# Fitting a nanobody to the sulfur relay protein TusB/DsrH

The target was the sulfur relay protein TusB/DsrH from Coprothermobacter, or possibly one domain of it. The binder was a nanobody, a single antibody domain that reads its target through three loops, CDR1, CDR2 and CDR3. Every structure and every binding effect described here was computed, and none was measured in a laboratory. Residue numbers simply count along each chain as shown.

Target sequence: MSLIMVKFSPNGKMLNSLLFDAAMDGDDLLLIQDGVLYAVAKPELVDELKERGVNVYACKDDLIARGYDPSTVNANVVDYEGIVDLIEKNPKIIS

Starting nanobody: EVQLVESGGGLVQPGGSLRLSCTTSTSVSSIDLIGWYRQAPGKQRELVASIVRSGTTYYADSMKGRFTISRDNARNTVFLEMNNLTTEDTAVYYCNAIIEEAYGDLAEYWGQGTQVTVSS

Structure prediction before any mutation:
């Protein structure tokens, strides 16, 4: 079981398709910062991950900061406390 | 590289209307998320409206009912129709595009902005 954290790379390309491809049944995948835009722009990707058995999360505050209503996304919306819980329960974090 | 060019800004009286255009150098139908942000002097840039490739639209709560985003794929153009403008709508309006590149990364592009001034 792993927590996969998806965000923007400030210096260039992060092979995010590899992160999405590496996610397995039972993993947690967390969209944070500009990574929340995957849930807005590509909801089909979130659906594919969920069908694979991945638990997909999006940071509530990062969605709101970008002007989006958290209720419109098909990921599990989490606040800071929920993010801490995800970090604490996962022995391995991939980002 | 994707280029975005805004137009349609200008001076308008309170209660007036403007239509902004954002013309893209690539096919607008290939852009995953495109929309409008604005920045007033001394304030942070904020989302106004956006549209996903599938046609789903998003609006900031304060803009709902007054502003309409739409897309013309044939013209590679996204529009922002702004109605019932007030002085609080005075800002530089920026077109923003999010495109998935090879290997799944999101790339972000910005236009240079167009000034909207609402003044009596």
């Amino acid at each position: 079981m792993s927590l996969i954290m998806v965000k923007f790379s400030p210096n260039g390309k992060m092979l995010n398709s590899l992160l999405f491809d590496a996610a397995m049944d039972g993993d947690d995948l967390l969209l944070i910062q500009d990574g929340v835009l995957y849930a807005v722009a590509k909801p089909e990707l979130v659906d594919e991950l969920k069908e694979r058995g991945v638990n997909v999360y999006a940071c509530k505050d990062d969605l709101i900061a970008r002007g989006y209503d958290p209720s419109t996304v098909n990921a599990n919306v989490v606040d800071y406390e929920g993010i801490v819980d995800l970090i604490e329960k996962n022995p391995k974090i991939i980002s | 590289e994707v280029q975005l060019v805004e137009s349609g800004g200008g001076l308008v009286q309170p209660g007036g209307s403007l239509r902004l255009s954002c013309t893209t150098s690539t096919s607008v139908s290939s852009i995953d998320l495109i929309g409008w942000y604005r920045q007033a002097p001394g304030k942070q840039r904020e989302l106004v409206a956006s549209i996903v490739r599938s046609g789903t639209t998003y609006y900031a709560d304060s803009m709902k009912g007054r502003f309409t985003i739409s897309r013309d794929n044939a013209r590679n153009t996204v529009f922002l129709e702004m109605n019932n403008l007030t002085t609080e709508d005075t800002a530089v309006y920026y077109c923003n595009a999010i495109i998935e590149e090879a290997y799944g990364d999101l790339a972000e592009y910005w236009g240079q902005g167009t000034q909207v001034t609402v003044s009596s």

In the starting model, CDR3 did much of the work. Binder Y103 packed on target L15 and paired backbone to backbone with N16 and S17, while D105 reached K13, M14 and N16. L106 sat on a greasy patch of F8, L37 and Y38, and I98 also touched L37. Two acids faced lysines: E100 met K42 and E101 met K13. E108, less comfortably, lay near the like-charged D34. From CDR1, D32 formed a salt bridge with K42 and L33 packed on V40 and A41. In CDR2, Y58 covered V40 and Y68, S50 hydrogen-bonded to Y68, and the framework residue L47 packed on G67 and Y68.

## Round 1: Y103->M and L106->W

With Y103->M and L106->W, both in CDR3, the nanobody was predicted to grip the target worse, so the starting design remained the parent sequence. M103 kept a backbone hydrogen bond to S17 but lost the packing on L15 and the pairing with N16. W106 still covered F8, L37 and Y38 and spread onto A41 and K42, yet L33 lost its packing on A41 and E100 its packing on K42. The larger ring may have gained its surface at its neighbors' expense.

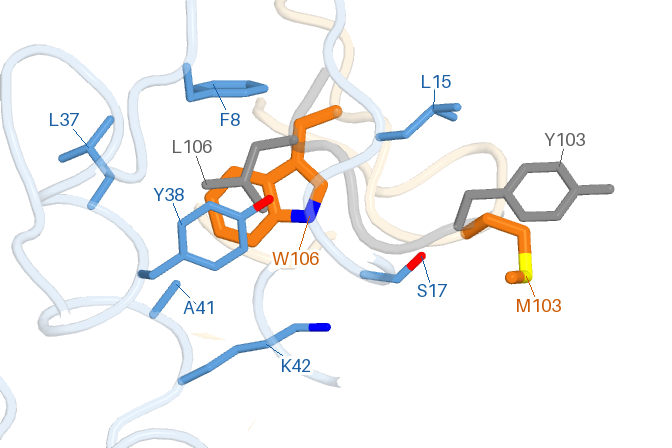
Y103->M and L106->W, with the old side chains in gray, the new ones in orange and target residues F8, L15, S17, L37, Y38, A41 and K42 in blue. Dashes in these pictures mark polar contacts in a single prediction; only those that persist from model to model count as bonds in the text.

## Round 2: Y58->V, E100->Y and Y103->F

The predicted affinity of the variant carrying Y58->V, E100->Y and Y103->F decreased sharply, and the parent sequence did not change. Y58 had packed on V40 and Y68, E100 had held a salt bridge with K42, and Y103 had lined L15, N16 and S17. The model offered no trustworthy placement for the variant, so its new contacts cannot be read. One likely cost was charge: tyrosine cannot replace glutamate's salt bridge to K42. The three changes were not separated.

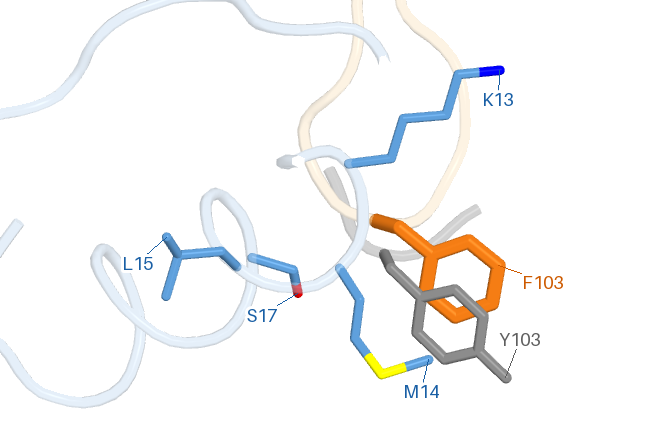
Y103->F beside target residues K13, M14, L15 and S17.

## Round 3: L33->V and Y59->L

Once L33->V in CDR1 and Y59->L in CDR2 were made, the modelled interaction with the target was severely undermined, and both were dropped. L33 had packed on V40 and A41, whereas Y59 had no lasting contact with the target. No dependable pose emerged for the pair. Valine is smaller than leucine and may have filled the V40/A41 surface less well, but the contacts do not show what Y59->L contributed.

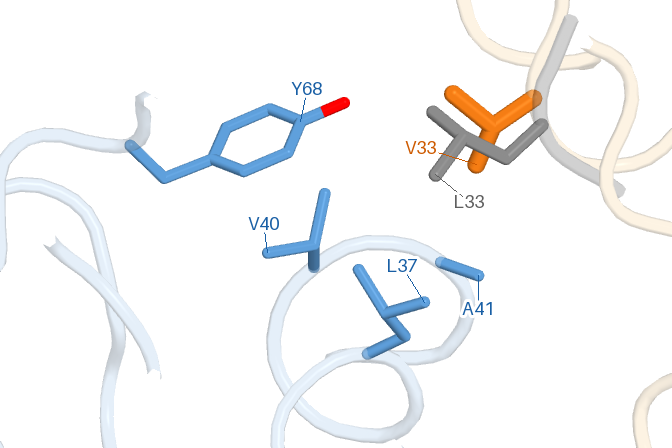
L33->V beside target residues L37, V40, A41 and Y68.

## Round 4: Y103->K and G104->N

Binding was evaluated computationally for Y103->K and G104->N, neighbors in CDR3, and the pair was predicted to help. Both were carried forward into a new parent sequence. K103 made only slight contact with S17, giving up Y103's packing and backbone pairing. N104 kept the backbone hydrogen bond to Y38 that G104 had made, and its new side chain packed on S17, F20 and L45. D105 also gained a hydrogen bond to the backbone of S17, although D32 lost its salt bridge with K42. The gain plausibly came from giving position 104 a side chain, but the two mutations were tested together.

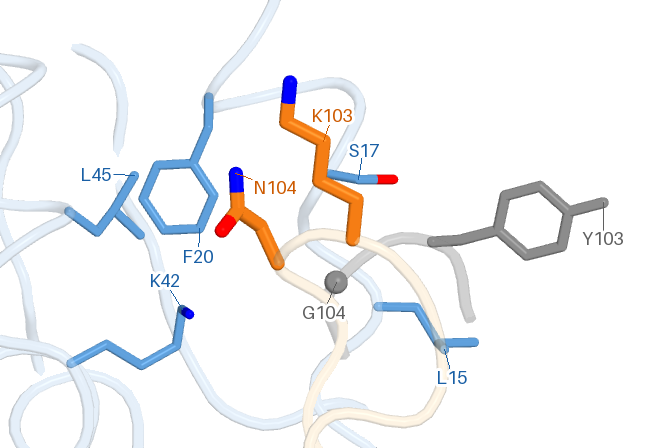
Y103->K and G104->N beside target residues L15, S17, F20, K42 and L45.

## Round 5: I98->V and L106->F

With I98->V and L106->F, the nanobody was expected to hold the target worse, and the parent sequence stayed as it was. V98 only grazed M14 and L37, where I98 had packed on L37. In this parent, L106 paired backbone to backbone with M14 and packed on M14, Y38 and K42. F106 kept the pairing but exchanged K42 for A41, and L33 again lost its packing on A41. The aromatic ring may have crowded L33, much as tryptophan may have done.

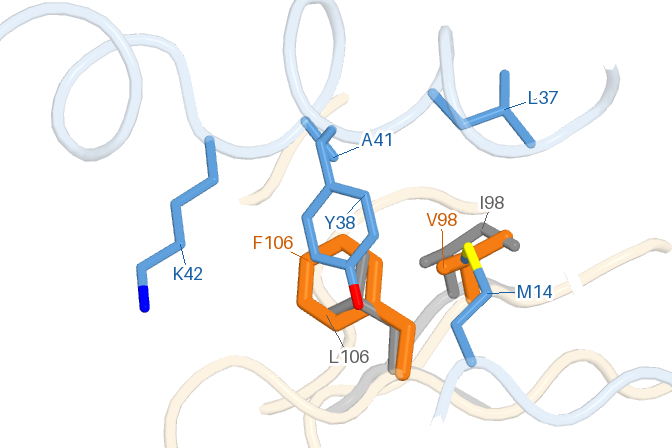
I98->V and L106->F beside target residues M14, L37, Y38, A41 and K42.

## Round 6: D32->L, I98->V and L106->I

The predicted affinity of the D32->L, I98->V and L106->I variant increased, and all three mutations entered the parent sequence. D32 had made only passing contact with A41 and K42, while L32 packed on both. V98 touched L37 and A41 lightly. I106 kept its backbone pairing with M14 and its packing on M14 and Y38, though not on K42. Elsewhere, Y37 gained a hydrogen bond to the backbone of R66, and N104 gained one to K42. Leucine's greasy surface probably suited A41 better than aspartate did, though no single mutation can claim the gain.

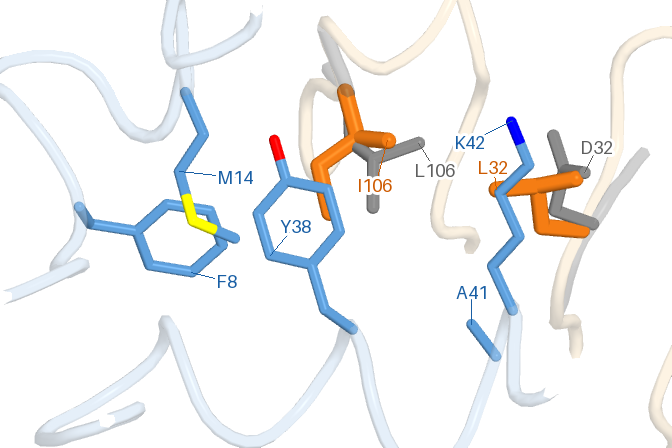
D32->L and L106->I beside target residues F8, M14, Y38, A41 and K42.

## Round 7: N96->P, E101->Q and E108->D

Once N96->P, E101->Q and E108->D were made, the modelled interaction with the target was heavily undermined, and the parent sequence was kept. N96 had only brushed R66. E101 had held a salt bridge with K13, and E108 had combined a salt bridge to R66 with backbone pairing to G12, despite lying near D34. The variant gave no reliable pose. Glutamine is neutral and could not have kept the salt bridge to K13, which may be part of the loss.

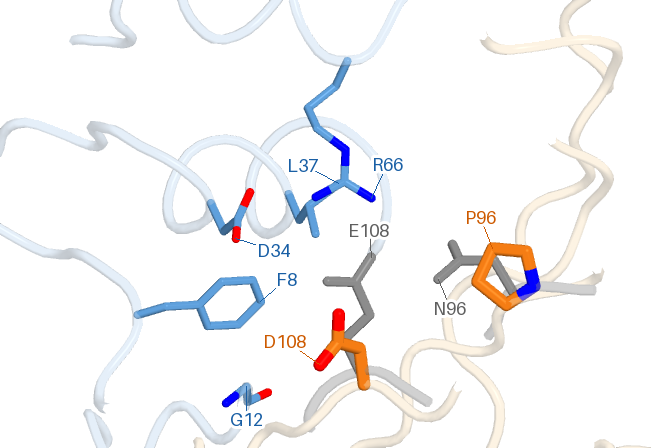
E108->D and N96->P laid onto the earlier design's pose, with target residues F8, G12, D34, L37 and R66.

## Round 8: L32->D and N104->G

Binding was evaluated in the model for L32->D and N104->G, which restored the starting residues at both positions, and the pair was predicted to hurt badly. It was rejected. D32 regained a salt bridge with K42 but gave up the packing on A41. G104 kept its backbone hydrogen bond to Y38 and lost everything the asparagine side chain had reached: S17, F20, L45 and K42. E101's salt bridge with K13 and I106's pairing with M14 disappeared too. Glycine's missing side chain probably mattered, and the recovered charge pair at position 32 did not make up for the losses.

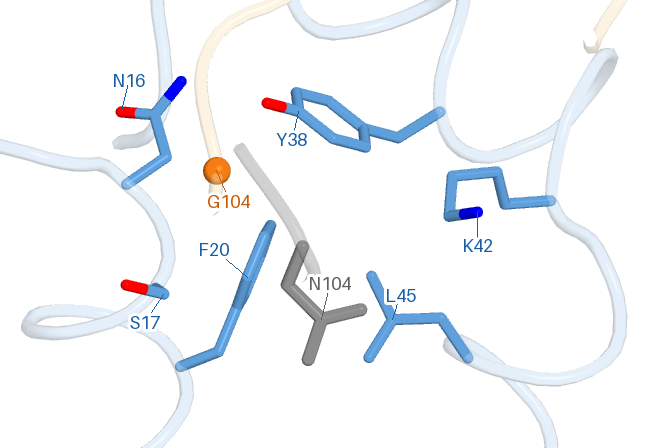
N104->G beside target residues N16, S17, F20, Y38, K42 and L45.

## Round 9: N104->Y and D105->M

With N104->Y and D105->M, the nanobody was predicted to grip the target much worse, and the parent sequence stood. Y104 still packed on S17, F20 and L45, added D21, and hydrogen-bonded to E48 and R52 instead of K42. M105 packed on K13 and M14 but lost D105's hydrogen bonds to N16 and S17. I106 also lost its pairing with M14. Methionine cannot replace aspartate's polar contacts, which may explain part of the fall; tyrosine's extra reach did not offset it.

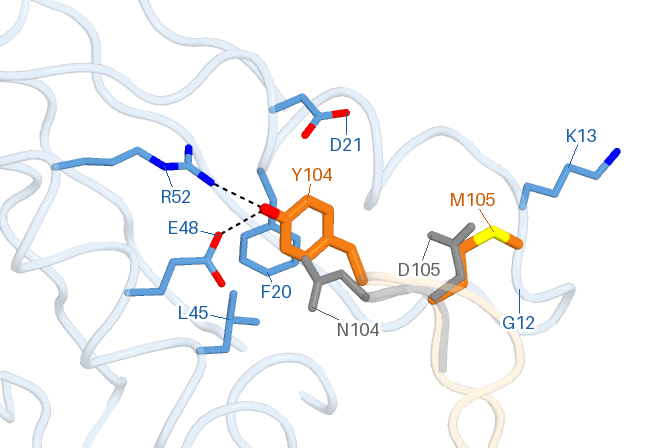
N104->Y and D105->M beside target residues G12, K13, F20, D21, L45, E48 and R52.

## Round 10: L33->V and E108->F

The predicted affinity of the L33->V and E108->F variant dropped steeply, so neither was kept. V33 made only faint contact with L37, A41 and Y68, losing leucine's packing on V40 and A41. F108 kept the backbone pairing with G12 and packed on M14, D34 and L37, but the salt bridge to R66 was gone. So were Y37's hydrogen bond to R66 and S50's to Y68. Phenylalanine removed the like charge near D34, but also the negative charge that had served R66, and that trade appears to have been poor.

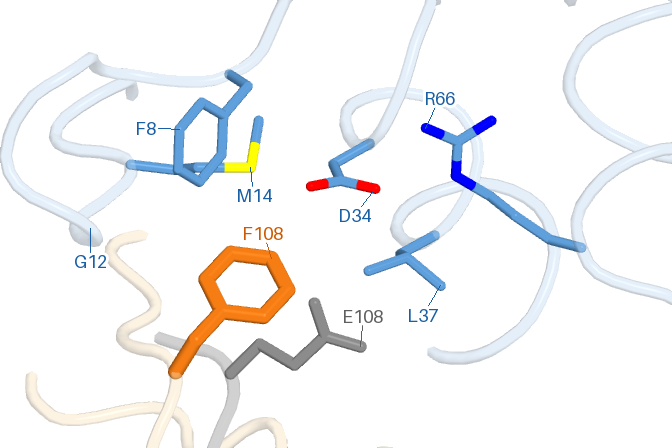
E108->F beside target residues F8, G12, M14, D34, L37 and R66.

## Round 11: V52->Q and T57->P

Once V52->Q and T57->P were made in CDR2, the modelled interaction with the target was strengthened, and both joined the parent sequence. V52 had lightly touched V40 and A41; the Q52 side chain hydrogen-bonded to the backbone of V40. Position 57 had no lasting contact before or after. Nearby, Y58 gave up its packing on V40 and gained a hydrogen bond to the backbone of D69. Glutamine's polar side chain offers a plausible reason, while any contribution from P57 is not visible in the contacts.

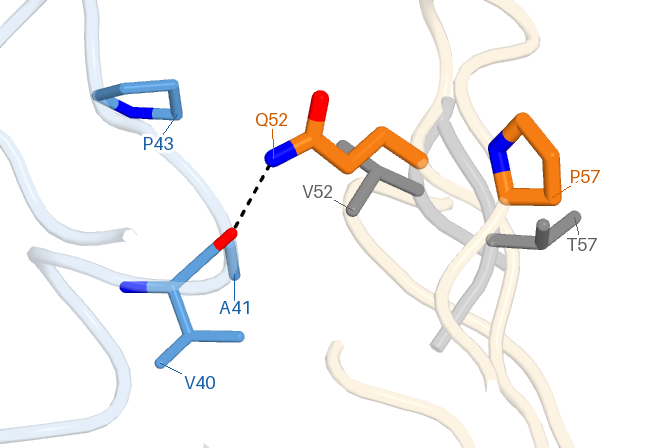
V52->Q and T57->P beside target residues V40, A41 and P43.

## Round 12: V98->F, E101->W and I106->L

Binding was evaluated in the model for V98->F, E101->W and I106->L, a CDR3 trio predicted to hurt binding greatly. The parent sequence was unchanged. V98 had packed on A41, E101 had paired with K13, and I106 had covered M14 and Y38. The model found no placement worth trusting. Tryptophan carries no charge to answer K13, a likely cost, but the three effects cannot be untangled.

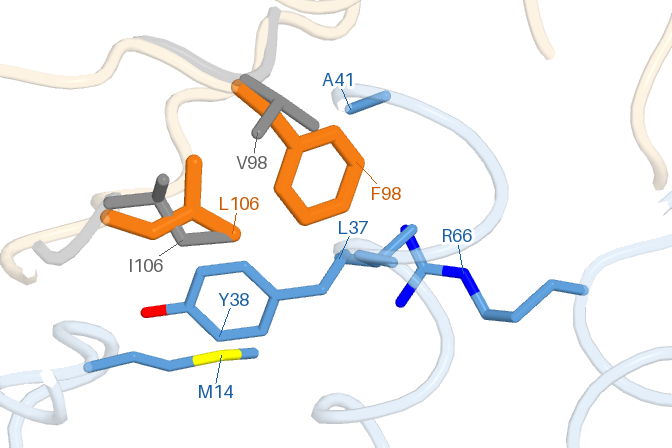
I106->L and V98->F laid onto the earlier design's pose, with target residues M14, L37, Y38, A41 and R66.

## Round 13: Y58->N and N104->S

With Y58->N and N104->S, the nanobody was predicted to hold the target far less well, and both were discarded. N58 still packed on Y68 but lost the hydrogen bond to D69. S104 kept F20 and the backbone hydrogen bond to Y38, while its contacts with S17, L45 and K42 vanished. E101 also lost its salt bridge with K13. Serine is shorter than asparagine and probably reached too little of the pocket.

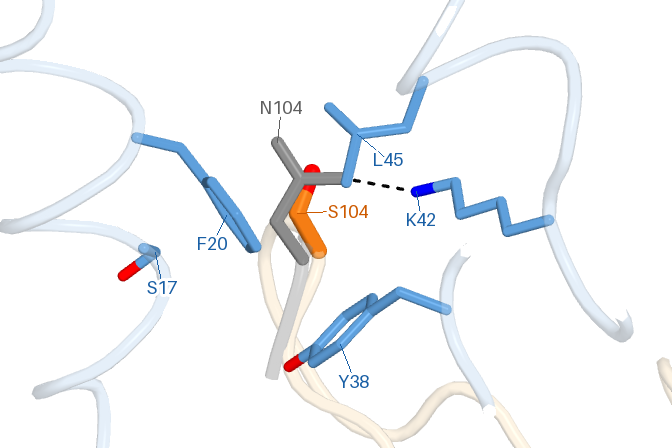
N104->S beside target residues S17, F20, Y38, K42 and L45.

## Round 14: N96->Q, N104->F and I106->L

The predicted affinity of the N96->Q, N104->F and I106->L variant decreased markedly, leaving the parent sequence in place. Q96 only skimmed L37. F104 preserved the packing on S17, F20 and L45 but not the hydrogen bond to K42, which its nonpolar ring could not make. L106 retained isoleucine's contacts, and E108 lost its salt bridge with R66. The missing polar contacts may have contributed, though they hardly explain so large a drop.

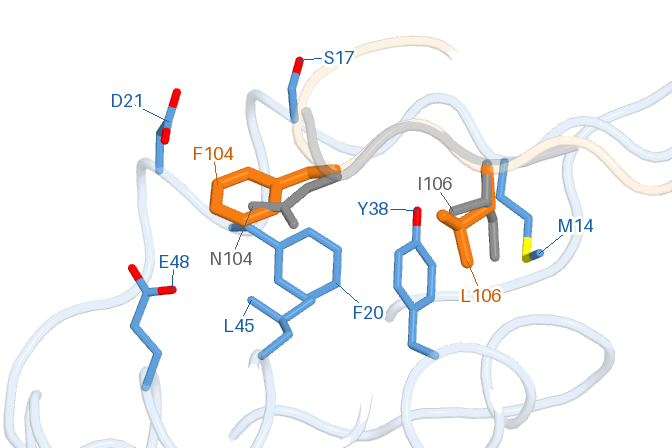
N104->F and I106->L beside target residues M14, S17, F20, D21, Y38, L45 and E48.

## Round 15: L32->F, Y58->R and E101->A

Once L32->F, Y58->R and E101->A were made, the modelled interaction with the target was profoundly undermined, and none was retained. L32 had packed on A41 and K42, Y58 had packed on Y68 and hydrogen-bonded to D69's backbone, and E101 had paired with K13. No credible pose was available to show what replaced them. Alanine has no charge to offer K13, which may account for some of the loss.

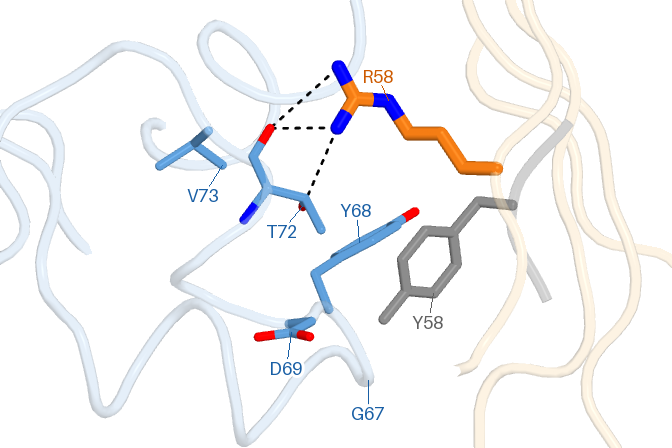
Y58->R beside target residues G67, Y68, D69, T72 and V73.

## Round 16: L32->A and L33->W

Binding was evaluated in the model for L32->A and L33->W, adjacent CDR1 mutations predicted to hurt binding strongly. Both were rejected. L32 had packed on A41 and K42, and L33 on V40 and A41. The variant had no dependable pose. Alanine is too small to cover what leucine covered, and tryptophan is much bulkier, so a poorer fit is a reasonable but unproven explanation.

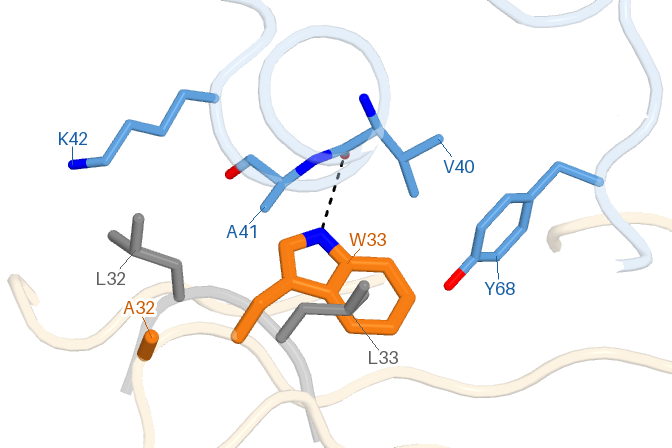
L33->W and L32->A beside target residues V40, A41, K42 and Y68.

## The best design

The overall best was the parent sequence set in round 11. It differed from the start by D32->L, V52->Q, T57->P, I98->V, Y103->K, G104->N and L106->I, and its predicted binding was far better than the starting design's.

Final nanobody: EVQLVESGGGLVQPGGSLRLSCTTSTSVSSILLIGWYRQAPGKQRELVASIQRSGTPYYADSMKGRFTISRDNARNTVFLEMNNLTTEDTAVYYCNAVIEEAKNDIAEYWGQGTQVTVSS

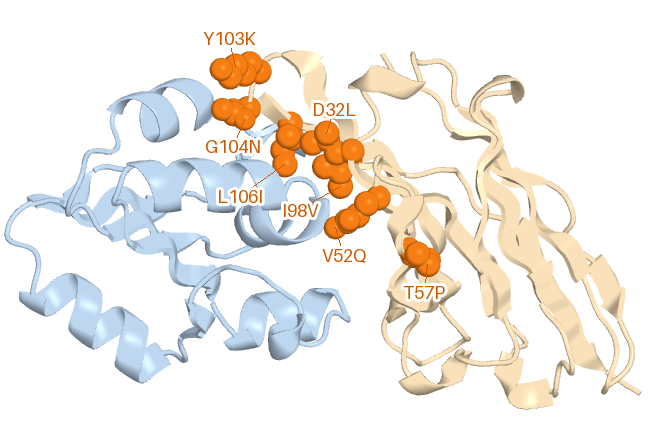
The whole final complex, with the target in pale blue, the binder in pale orange and the side chains that differ from the start as orange spheres.

## What this target wants from a binder

The predictions favored a medium-sized polar side chain at position 104. Asparagine packed on S17, F20 and L45 and hydrogen-bonded to K42, whereas glycine, serine, phenylalanine and tyrosine all appeared in losing combinations. Next to it, D105 was best left acidic and polar to serve N16 and S17.

Around V40, A41 and K42, they favored leucine at both 32 and 33. Valine or tryptophan at 33, and aspartate, alanine or phenylalanine at 32, came with losses once the improved CDR3 was in place. At 106, isoleucine suited M14 and Y38; the large aromatics lost, and leucine later fared poorly, though only alongside other changes. Valine at 98 was tolerated, appearing in both a losing and a winning set.

Negative charge was worth keeping opposite the target's basic residues: E100 for K42, E101 for K13 and E108 for R66, even with D34 close by. In CDR2, Q52 and Y58 supplied polar contacts to V40 and D69, and every replacement of Y58 accompanied a large loss. What to avoid, then, is neutralizing those acids, emptying position 104, or forcing bulky rings against the V40/A41 surface. Because mutations were always tested in groups, these are leanings of the model, not proven rules for single residues.